Scientist: The target is a cytochrome c5 family protein from Gammaproteobacteria: MGTTALMVLALGAGGCSRQETAAAQPPHPGEAIYLRSCFSCHASGTAGAPKVGDAEAWAVRIEKGRDALLATTIEGILPAMPARGLCSDCTDEQLAQAIDYMIVASQPAPDDAAK

The starting antibody Fv, numbered sequentially along each chain, is: VH: QVQLQESGPGLVAPSQSLSITCTVSGFSLTLYALNWVRQPPGKGLEWLGMILYDDFTYYNSALKSRLSISKDNSKSQVFLKMNSLHTDDTARYYCARESFMSFDYWGQGTTVTVSS VL: DIVLTQSPASLSASVGETVTITCRASGNIGNVLAWYQQKQGKSPQLLVYYANRLADGVPSRFSGSGSGTQYSLKINSLQPDDFGSYYCQHFGPNPTFGGGTKLEIK

In silico complex, binder last:
């Protein structure tokens, strides 16, 4: 009886429930923080910042692990990357969410990864 | 369901200001960035600017001195203002929602003609 | 700022054919590239994001590919509804669009 709990449309209509569910999903929690605090440098690659979407550049950073990336973000990398990405009001968890977003957005597409 | 609708003045004289309103539904302006894009007749698309959840704005560097974007979250409205209009500003003006570095929903657009 | 150069600027094809439209970036944009379809008199619609991911509801006969500075949109088995203009787009600090490709019925 419980296997249809995730299908709110247990009314048997099919199809339509997938589009409604997809349209209702919230954005990645790190995206807003990324756009506000990280975008100006990481979207362009300014001052040697690894560019979001550049899977090759980000693979090196991802290999260090999430905790190491967060620690580096909190401390900054002077002079190019200021401490906390200049978001003094961000919590450590918010900074981690922004890092998670940049990682997701900088991994190779599934098709590219297969090659 | 996500919808965006632009409303603008239609015809505006040169040197005057343009004001366009984008009314959204089906999502919150506190969660998504909202973008403005224009398209002159028979030509391509040009990004104008965006407004973030916290009212921070980015503008097309070539147009920045003439642009202002603001919003009212409680009315689900985003506003575009452009000063010192030229006939070259004649275009269809769109608002669009950003999600994962692309524009996943667009309004129908509103045509603005700048003519004496 | 990144400049996107689309080719061809226009293209004539028949229903059932396969076409490829290209977008070249002036610098490495990673996978941050989207494709939009715009039918005559309508607003743009997202087809592909992140270089090769289909937006919801887009038929699988559309596919995106590429990396670095070279990207392509491929449309298999053209349908009557596919004729119109196609734009690539990079979401950087100054988001930019390609010049467009007009796909016309032969």
């Amino acid at each position: 009886m419980g296997t249809t709990a995730l299908m709110v449309l247990a009314l048997g209509a099919g199809g339509c429930s997938r589009q409604e569910t997809a349209a209702a999903q919230p954005p990645h929690p790190g995206e807003a923080i990324y756009l506000r605090s990280c975008f100006s440098c990481h979207a362009s690659g300014t001052a040697g910042a690894p560019k979001v979407g550049d899977a090759e550049a980000w693979a090196v950073r991802i290999e260090k692990g999430r905790d190491a990336l967060l620690a580096t973000t909190i401390e900054g990398i002077l002079p190019a990357m200021p401490a906390r990405g200049l978001c003094s009001d961000c919590t450590d968890e918010q900074l981690a969410q922004a890092i998670d977003y940049m990682i997701v957005a900088s991994q190779p597409a599934p098709d590219d990864a297969a090659k | 369901q996500v919808q965006l609708q632009e409303s603008g003045p239609g015809l505006v004289a040169p040197s005057q200001s343009l004001s366009i309103t984008c009314t959204v539904s089906g999502f919150s302006l506190t969660l998504y960035a909202l973008n403005w894009v224009r398209q002159p007749p028979g030509k391509g698309l040009e990004w104008l600017g965006m407004i973030l959840y916290d009212d921070f704005t980015y503008y097309n560097s070539a147009l920045k001195s003439r642009l202002s974007i603001s919003k009212d979250n409680s009315k689900s409205q985003v506003f575009l203002k452009m000063n010192s209009l030229h006939t070259d500003d004649t275009a269809r003006y769109y608002c669009a929602r950003e999600s994962f570095m692309s524009f996943d929903y667009w309004g129908q657009g509103t045509t603005v003609t700048v003519s004496s | 700022d990144i400049v996107l150069t689309q080719s061809p600027a226009s293209l004539s094809a028949s229903v059932g054919e396969t076409v490829t439209i290209t977008c070249r970036a002036s610098g490495n944009i990673g996978n941050v590239l989207a494709w939009y379809q715009q039918k005559q008199g309508k607003s743009p619609q997202l087809l592909v994001y992140y270089a090769n991911r289909l937006a919801d509801g887009v038929p699988s006969r559309f596919s995106g590919s590429g990396s670095g500075t070279q990207y392509s949109l491929k449309i298999n088995s053209l349908q009557p509804d596919d004729f119109g203009s196609y734009y690539c787009q990079h979401f950087g600090p100054n988001p930019t669009f390609g010049g467009g490709t007009k796909l016309e019925i032969k």

Every structure and binding outcome here comes from computation, not experiment.

Light H90, in CDR-L3, only grazes target K51. Does H90Q strengthen predicted binding?

Colleague: No, predicted binding gets weaker, and the variant has no reliable placement on the target. So faint a contact doesn't explain that; perhaps the histidine supports its loop's shape.

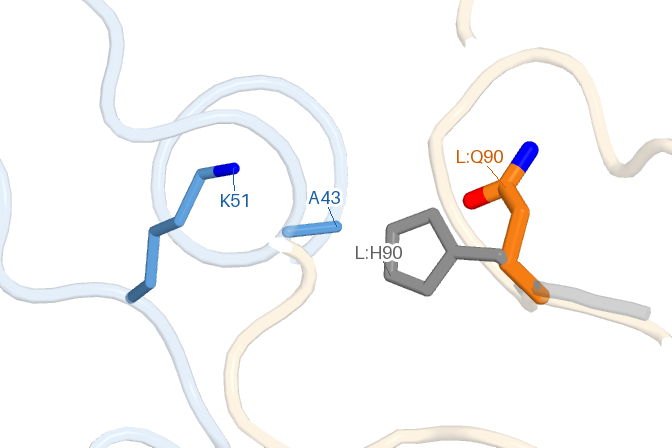
Light H90Q near target A43 and K51, with the old side chain gray, the new one orange and target residues blue. Throughout, dashed lines are the polar contacts of just the one model drawn; the discussion ignores those that don't recur across predictions.

Scientist: Take heavy L31Y+E98D with light G30H+P93I. Heavy L31 rests on target P27, and heavy E98 lies near the like-charged target E31. Light G30 brushes target G53 and D54, while light P93 sits against target A43 and S44. How would you characterise the outcome?

Colleague: Greatly impaired binding is predicted, with no dependable pose. Aspartate keeps the negative charge, and histidine adds bulk where there was no side chain, but no single substitution can be blamed.

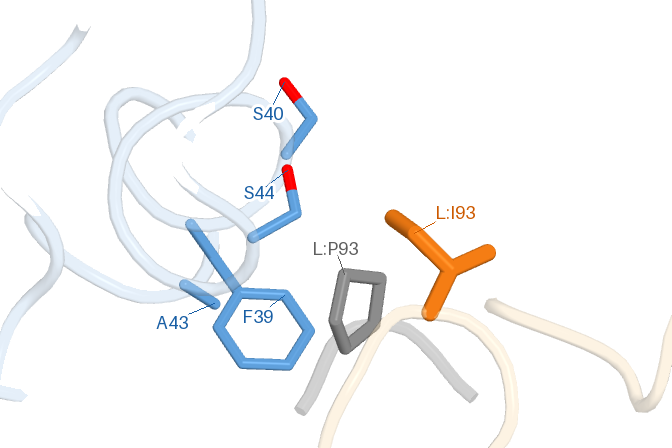
Light P93I, overlaid on the earlier pose, with target F39, S40, A43 and S44.

Scientist: Heavy Y53, in CDR-H2, leans on target A32 and R36. Suppose I claim Y53V binds better than the starting design. Do you agree?

Colleague: I agree, it is predicted to bind better and becomes the best design so far. Valine just reaches target A32 and no longer meets R36. Since less contact helps, the aromatic ring may have been crowding this helix.

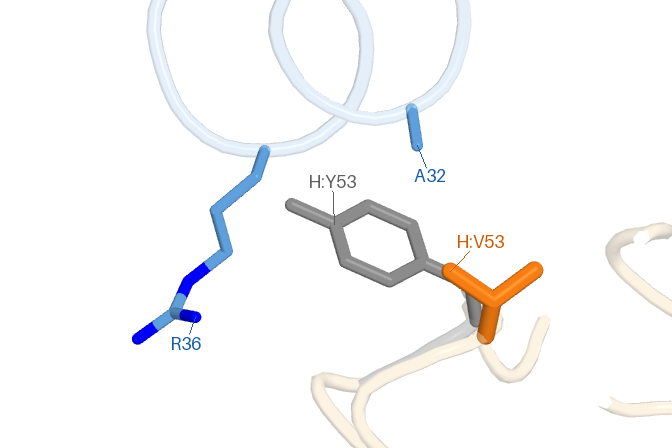
Heavy Y53V beside target A32 and R36.

Scientist: Next is heavy Y58T with light N28G+G30F+F91G. Heavy Y58 hydrogen-bonds to target L35's backbone and lies against F39; light F91 also covers both target residues. Light N28 hydrogen-bonds to target K51 and D54, and light G30 skims target G53 and D54. Weaker or stronger?

Colleague: Much weaker in the prediction, which finds no convincing pose. Stripping aromatic rings from a hydrophobic patch while removing hydrogen-bonding side chains is plausibly costly, though these effects can't be separated.

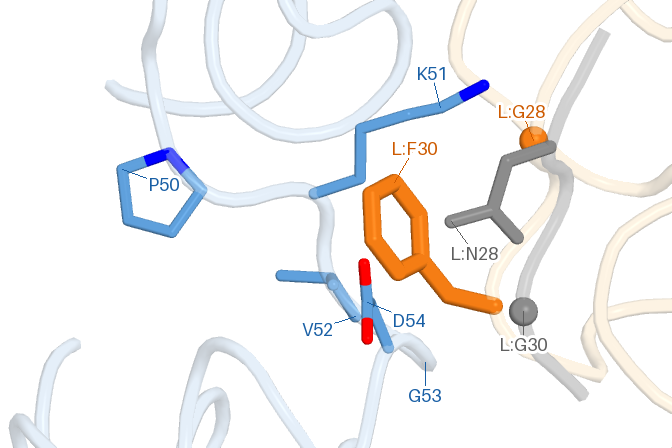
Light G30F+N28G, overlaid on the earlier pose, with target P50 through D54.

Scientist: Heavy F56 lies against target R36. Does F56Y strengthen predicted binding?

Colleague: No, predicted binding gets far weaker, and the placement becomes uncertain. Tyrosine adds only a hydroxyl and ordinarily pairs well with arginine, so the contacts offer no explanation.

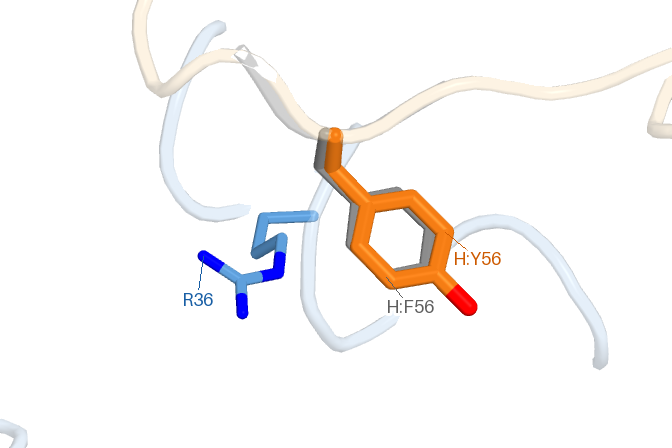
Heavy F56Y, overlaid on the earlier pose, beside target R36.

Scientist: Now combine heavy V53Q+F56Y+E98T with light P93L. Heavy V53 grazes target A32, heavy F56 meets target R36, and heavy E98 neighbours target E31. Light P93 here touches target S40, A43 and S44. What is the outcome?

Colleague: Improved binding is predicted, making this the best design so far. Heavy Q53 settles against target A32, heavy Y56 stays on target R36, and heavy T98 lightly touches target E31 and L35. Light L93 meets target F39 and S40.

The pose shifts too. Heavy M101 gains target Y34 and Y101, while heavy F100 loosens from target Y101 and A105. Light N31 gains a hydrogen bond to target Q107's backbone, and light Y50 loses one to target A105. Relieving charge repulsion and putting leucine against phenylalanine could both help, but neither is isolated. Evidently the effect of heavy F56Y depends on its surroundings.

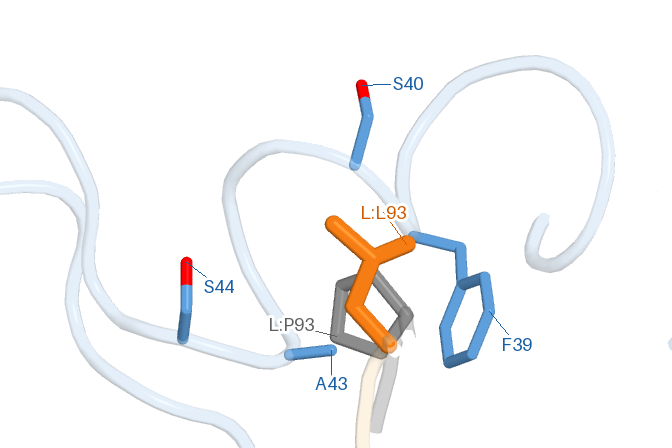
Light P93L with target F39, S40, A43 and S44.

Scientist: Heavy Y56 now rests on target R36. My claim is that Y56N beats the best design so far. Agree or disagree?

Colleague: Disagree; it is predicted to bind far worse. The antibody adopts a different pose, with heavy N56 touching target R66 and hydrogen-bonding to D100. A ring against target R36 may help hold the earlier arrangement, although the first F56Y variant shows that a ring is no guarantee.

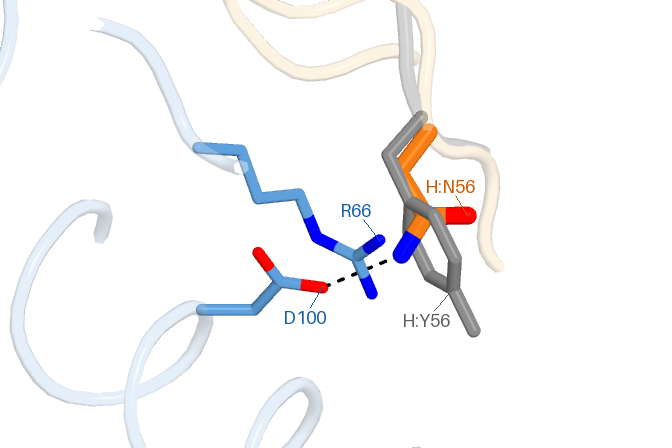
Heavy Y56N near target R66 and D100, with the old binder overlaid on the new pose.

Scientist: Light N52, in CDR-L2, has only glancing contact with target A109 and D112. Is N52S weaker or stronger?

Colleague: Neither, by prediction, so it isn't kept. Serine brushes target A109 and P110. Exchanging small polar residues at the rim probably matters little.

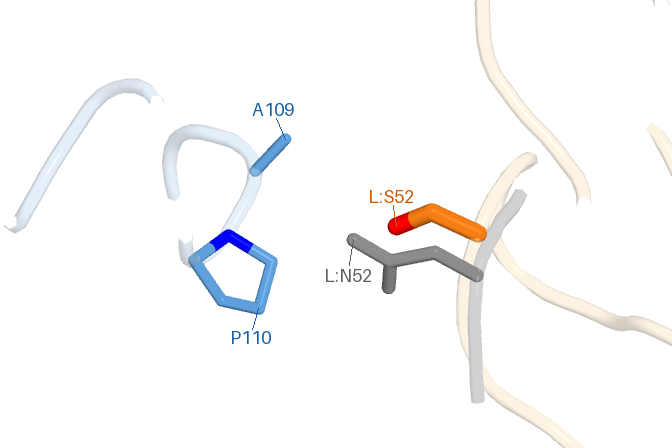
Light N52S near target A109 and P110.

Scientist: Heavy T98 skims target E31 and L35, light G92 skims target F39 and A43, and light L93 presses on target F39 and S40. Does heavy T98M with light G92W+L93N strengthen predicted binding?

Colleague: No, it is expected to be much weaker, with no trustworthy pose. Tryptophan may not fit where glycine sat, and asparagine gives up leucine's hydrophobic surface. The individual effects remain unresolved.

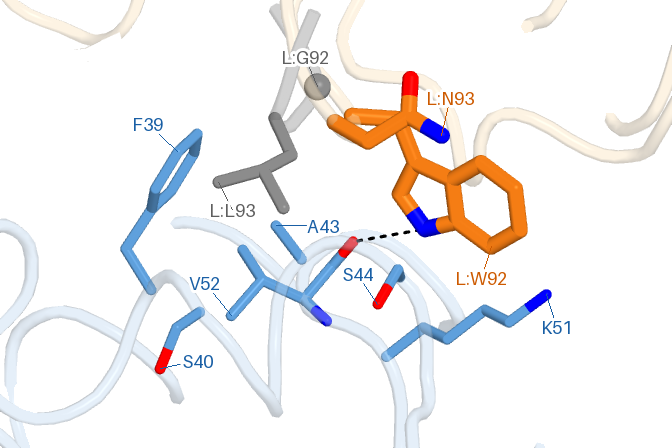
Light G92W+L93N with target F39, S40, A43, S44, K51 and V52.

Scientist: Consider heavy Y32F+M101V with light R53F. Heavy Y32 hydrogen-bonds to target Q25's backbone and rests on P27. Heavy M101 nestles among target Y34, V52, Y101 and A105, and light R53 grazes target V104. How does this variant fare?

Colleague: Predicted binding is severely impaired, and no clear placement emerges. Phenylalanine lacks the hydrogen-bonding hydroxyl, and valine may be too short for methionine's hydrophobic niche. Any of the substitutions could contribute.

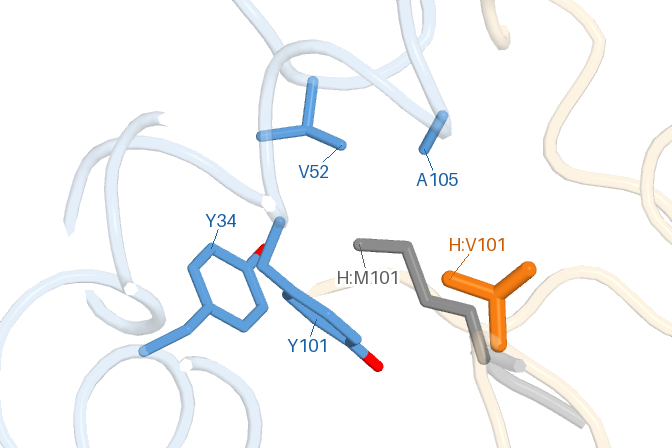
Heavy M101V, overlaid on the earlier pose, with target Y34, V52, Y101 and A105.

Scientist: Heavy L31, in CDR-H1, sits on target P27. Say I claim L31D is a better binder. Would you agree?

Colleague: I disagree; it's predicted to be about equal and isn't kept. Aspartate still lies against the proline, suggesting that this contact doesn't require a hydrophobic side chain.

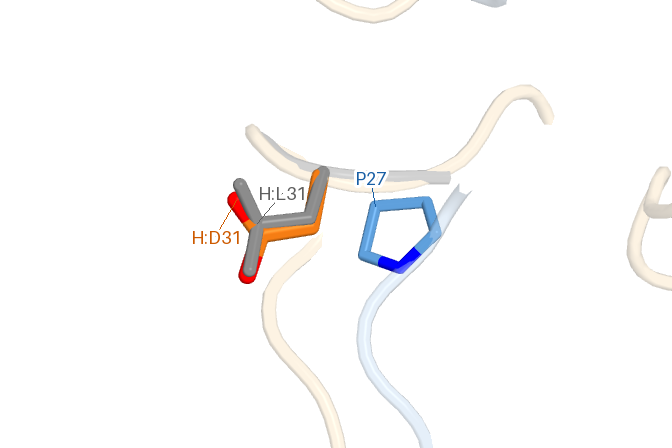
Heavy L31D beside target P27.

Scientist: Heavy Q53 contacts target A32. Weaker or stronger with Q53F?

Colleague: Weaker, according to the prediction, although phenylalanine still contacts target A32. Together with the gain from replacing tyrosine with valine, this suggests that an aromatic ring suits the spot poorly.

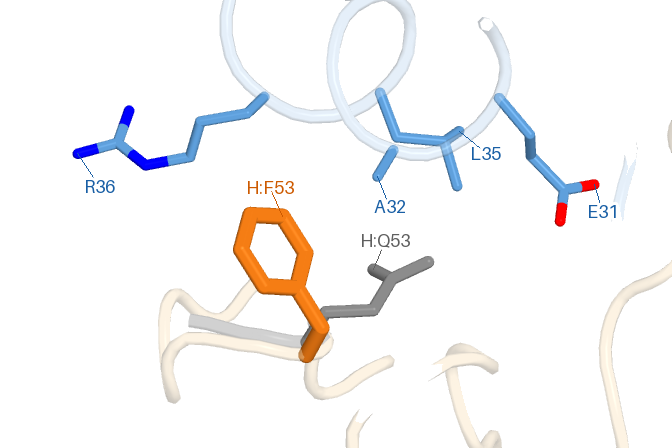
Heavy Q53F with target E31, A32, L35 and R36.

Scientist: Light R53 only just reaches target V104. Does R53Y strengthen predicted binding?

Colleague: No, predicted binding stays about the same. Tyrosine rests on target P110, heavy F100 regains target Y101, and light Y50 hydrogen-bonds to target Q107's backbone. However, heavy M101 loses target Y34 and Y101. Gains and losses may cancel, and the arginine stays.

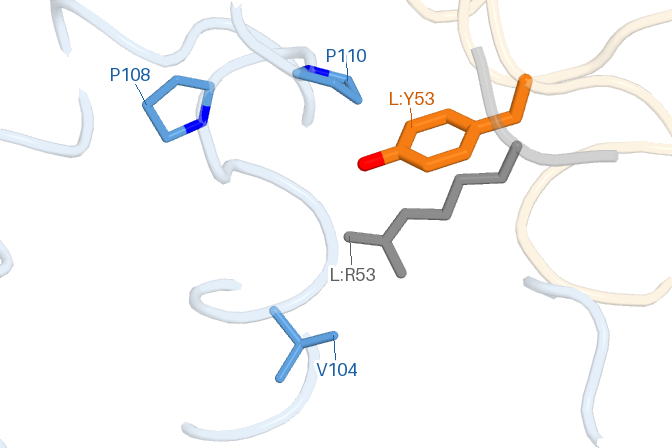
Light R53Y with target V104, P108 and P110.

Scientist: Return to heavy L31, against target P27. How would you characterise L31I?

Colleague: Impaired binding is predicted, even though isoleucine keeps the proline contact. The contacts don't account for this; branching next to the backbone might suit the loop less well.

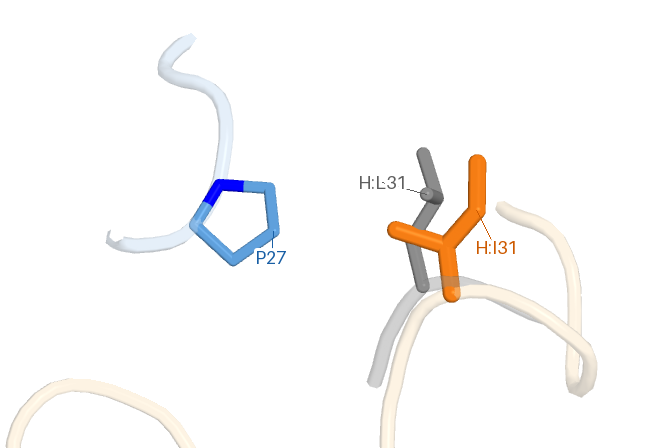
Heavy L31I beside target P27.

Scientist: For that same leucine on target P27, I claim heavy L31N improves on the best design so far. Agree?

Colleague: No, it's about equal in the prediction, so leucine stays. Asparagine only brushes target P27, hinting that close contact here contributes little. Like leucine and aspartate, it branches farther from the backbone than isoleucine does.

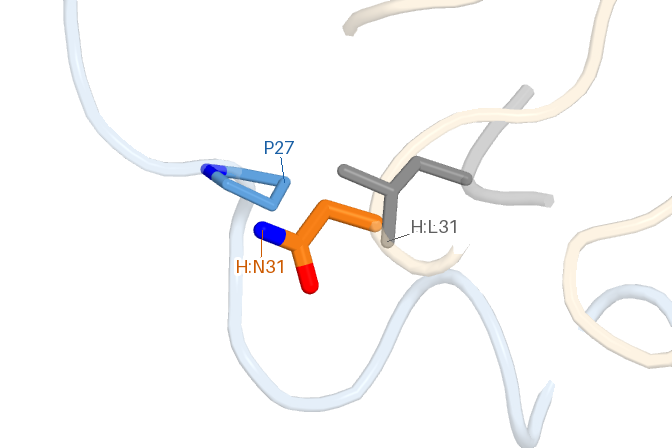
Heavy L31N beside target P27.

Scientist: Try heavy L31D+D55G with light N52S. Heavy L31 touches target P27, heavy D55 has no stable target contact, and light N52 skims target A109 and D112. Weaker or stronger?

Colleague: Neither, as modelled, and none is carried forward. Heavy D31 retains target P27, heavy G55 makes no lasting contact, and light S52 grazes target A109 and P110. These positions all seem peripheral.

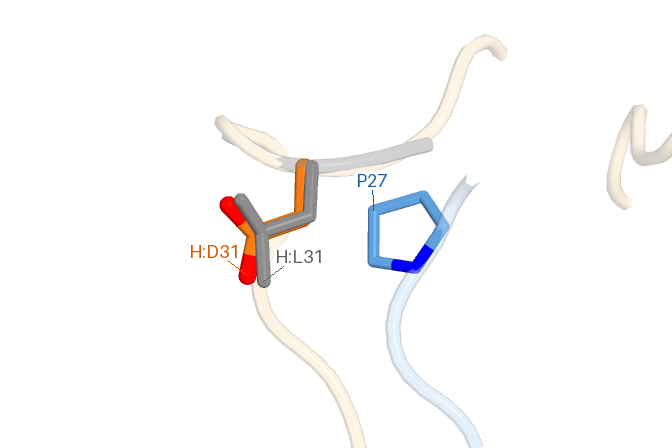
Heavy L31D, from the combined variant, beside target P27.

Scientist: In CDR-H3, heavy F100 now only brushes target E31 and Y101, while heavy M101 contacts target Y34, V52, Y101 and A105. Light N52 still skims target A109 and D112. Does heavy F100S+M101L with light N52S strengthen predicted binding?

Colleague: Yes, predicted binding strengthens, and this becomes the best design so far. Heavy S100 hydrogen-bonds through its backbone to target E31. Heavy L101 lies against target Y34 and Y101, with a backbone hydrogen bond to the latter. Light S52 grazes target A109 and P110, and light L93 gains target A43.

Since light N52S alone changed little, the heavy pair probably drives the gain, though their shares are unknown. Shedding an underused ring may let the loop's backbone sit better.

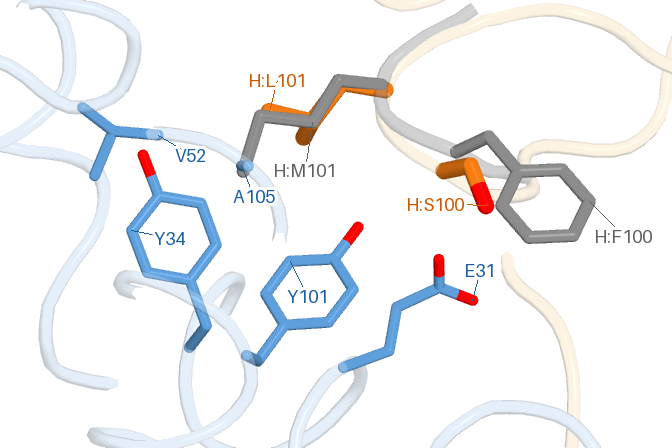
Heavy F100S+M101L with target E31, Y34, V52, Y101 and A105.

Scientist: What about heavy L31H+D54G+Y105R? Heavy L31 rests on target P27, heavy D54 lies against target R36 and forms a salt bridge with it, and heavy Y105 has no consistent target contact. What is the outcome?

Colleague: Greatly impaired binding is predicted, in a different pose. Heavy H31 now meets target P108, while heavy G54 and R105 make no sustained contact. Losing the salt bridge is a plausible cause, but it isn't tested alone.

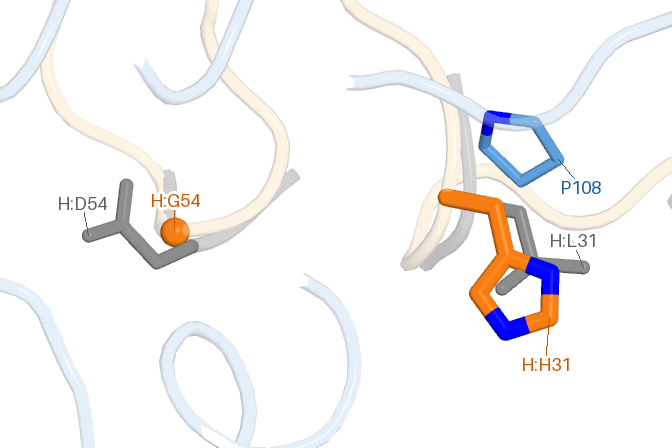
Heavy L31H+D54G with target P108, the old binder overlaid on the new pose.

Scientist: Which design is best overall?

Colleague: The one carrying heavy Y53Q+F56Y+E98T+F100S+M101L and light N52S+P93L. It is predicted to bind far better than the start, with moderate confidence in the modelled interface.

Its sequence is: VH: QVQLQESGPGLVAPSQSLSITCTVSGFSLTLYALNWVRQPPGKGLEWLGMILQDDYTYYNSALKSRLSISKDNSKSQVFLKMNSLHTDDTARYYCARTSSLSFDYWGQGTTVTVSS VL: DIVLTQSPASLSASVGETVTITCRASGNIGNVLAWYQQKQGKSPQLLVYYASRLADGVPSRFSGSGSGTQYSLKINSLQPDDFGSYYCQHFGLNPTFGGGTKLEIK

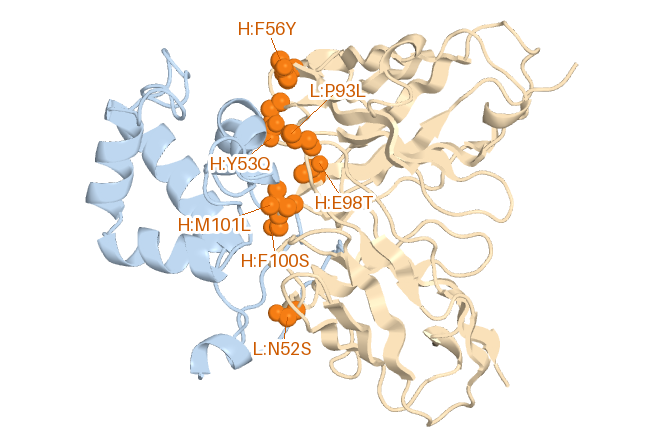
The final complex, with the target pale blue, the binder pale orange and side chains that differ from the start as orange spheres.

Scientist: So what does this target want from a binder?

Colleague: The predictions favor hydrophobic cover over target L35 and F39, shared among heavy L52 and Y58 and light F91 and L93. They favor an acid at heavy 54 and a ring at heavy 56 against target R36, with tyrosine working there only alongside other substitutions. In CDR-H3, the preferred combination is uncharged threonine at heavy 98, small serine at 100 near target E31, and leucine at 101 against target Y34 and Y101.

Hydrogen bonds from heavy Y32 to target Q25, and from light N28 and N31 to target K51, G53 and Q107, complete the modelled interface, though their individual worth is untested. Light 52 and 53 tolerate the substitutions tried alone, and heavy 31 accepts aspartate or asparagine.

The predictions argue against aromatics at heavy 53, isoleucine at heavy 31, asparagine at heavy 56 and glutamine at light 90. More tentatively, since the evidence comes from combined substitutions, they disfavor bulk in place of light G30 or G92, removing the rings over target L35 and F39, and giving up the salt bridge to target R36.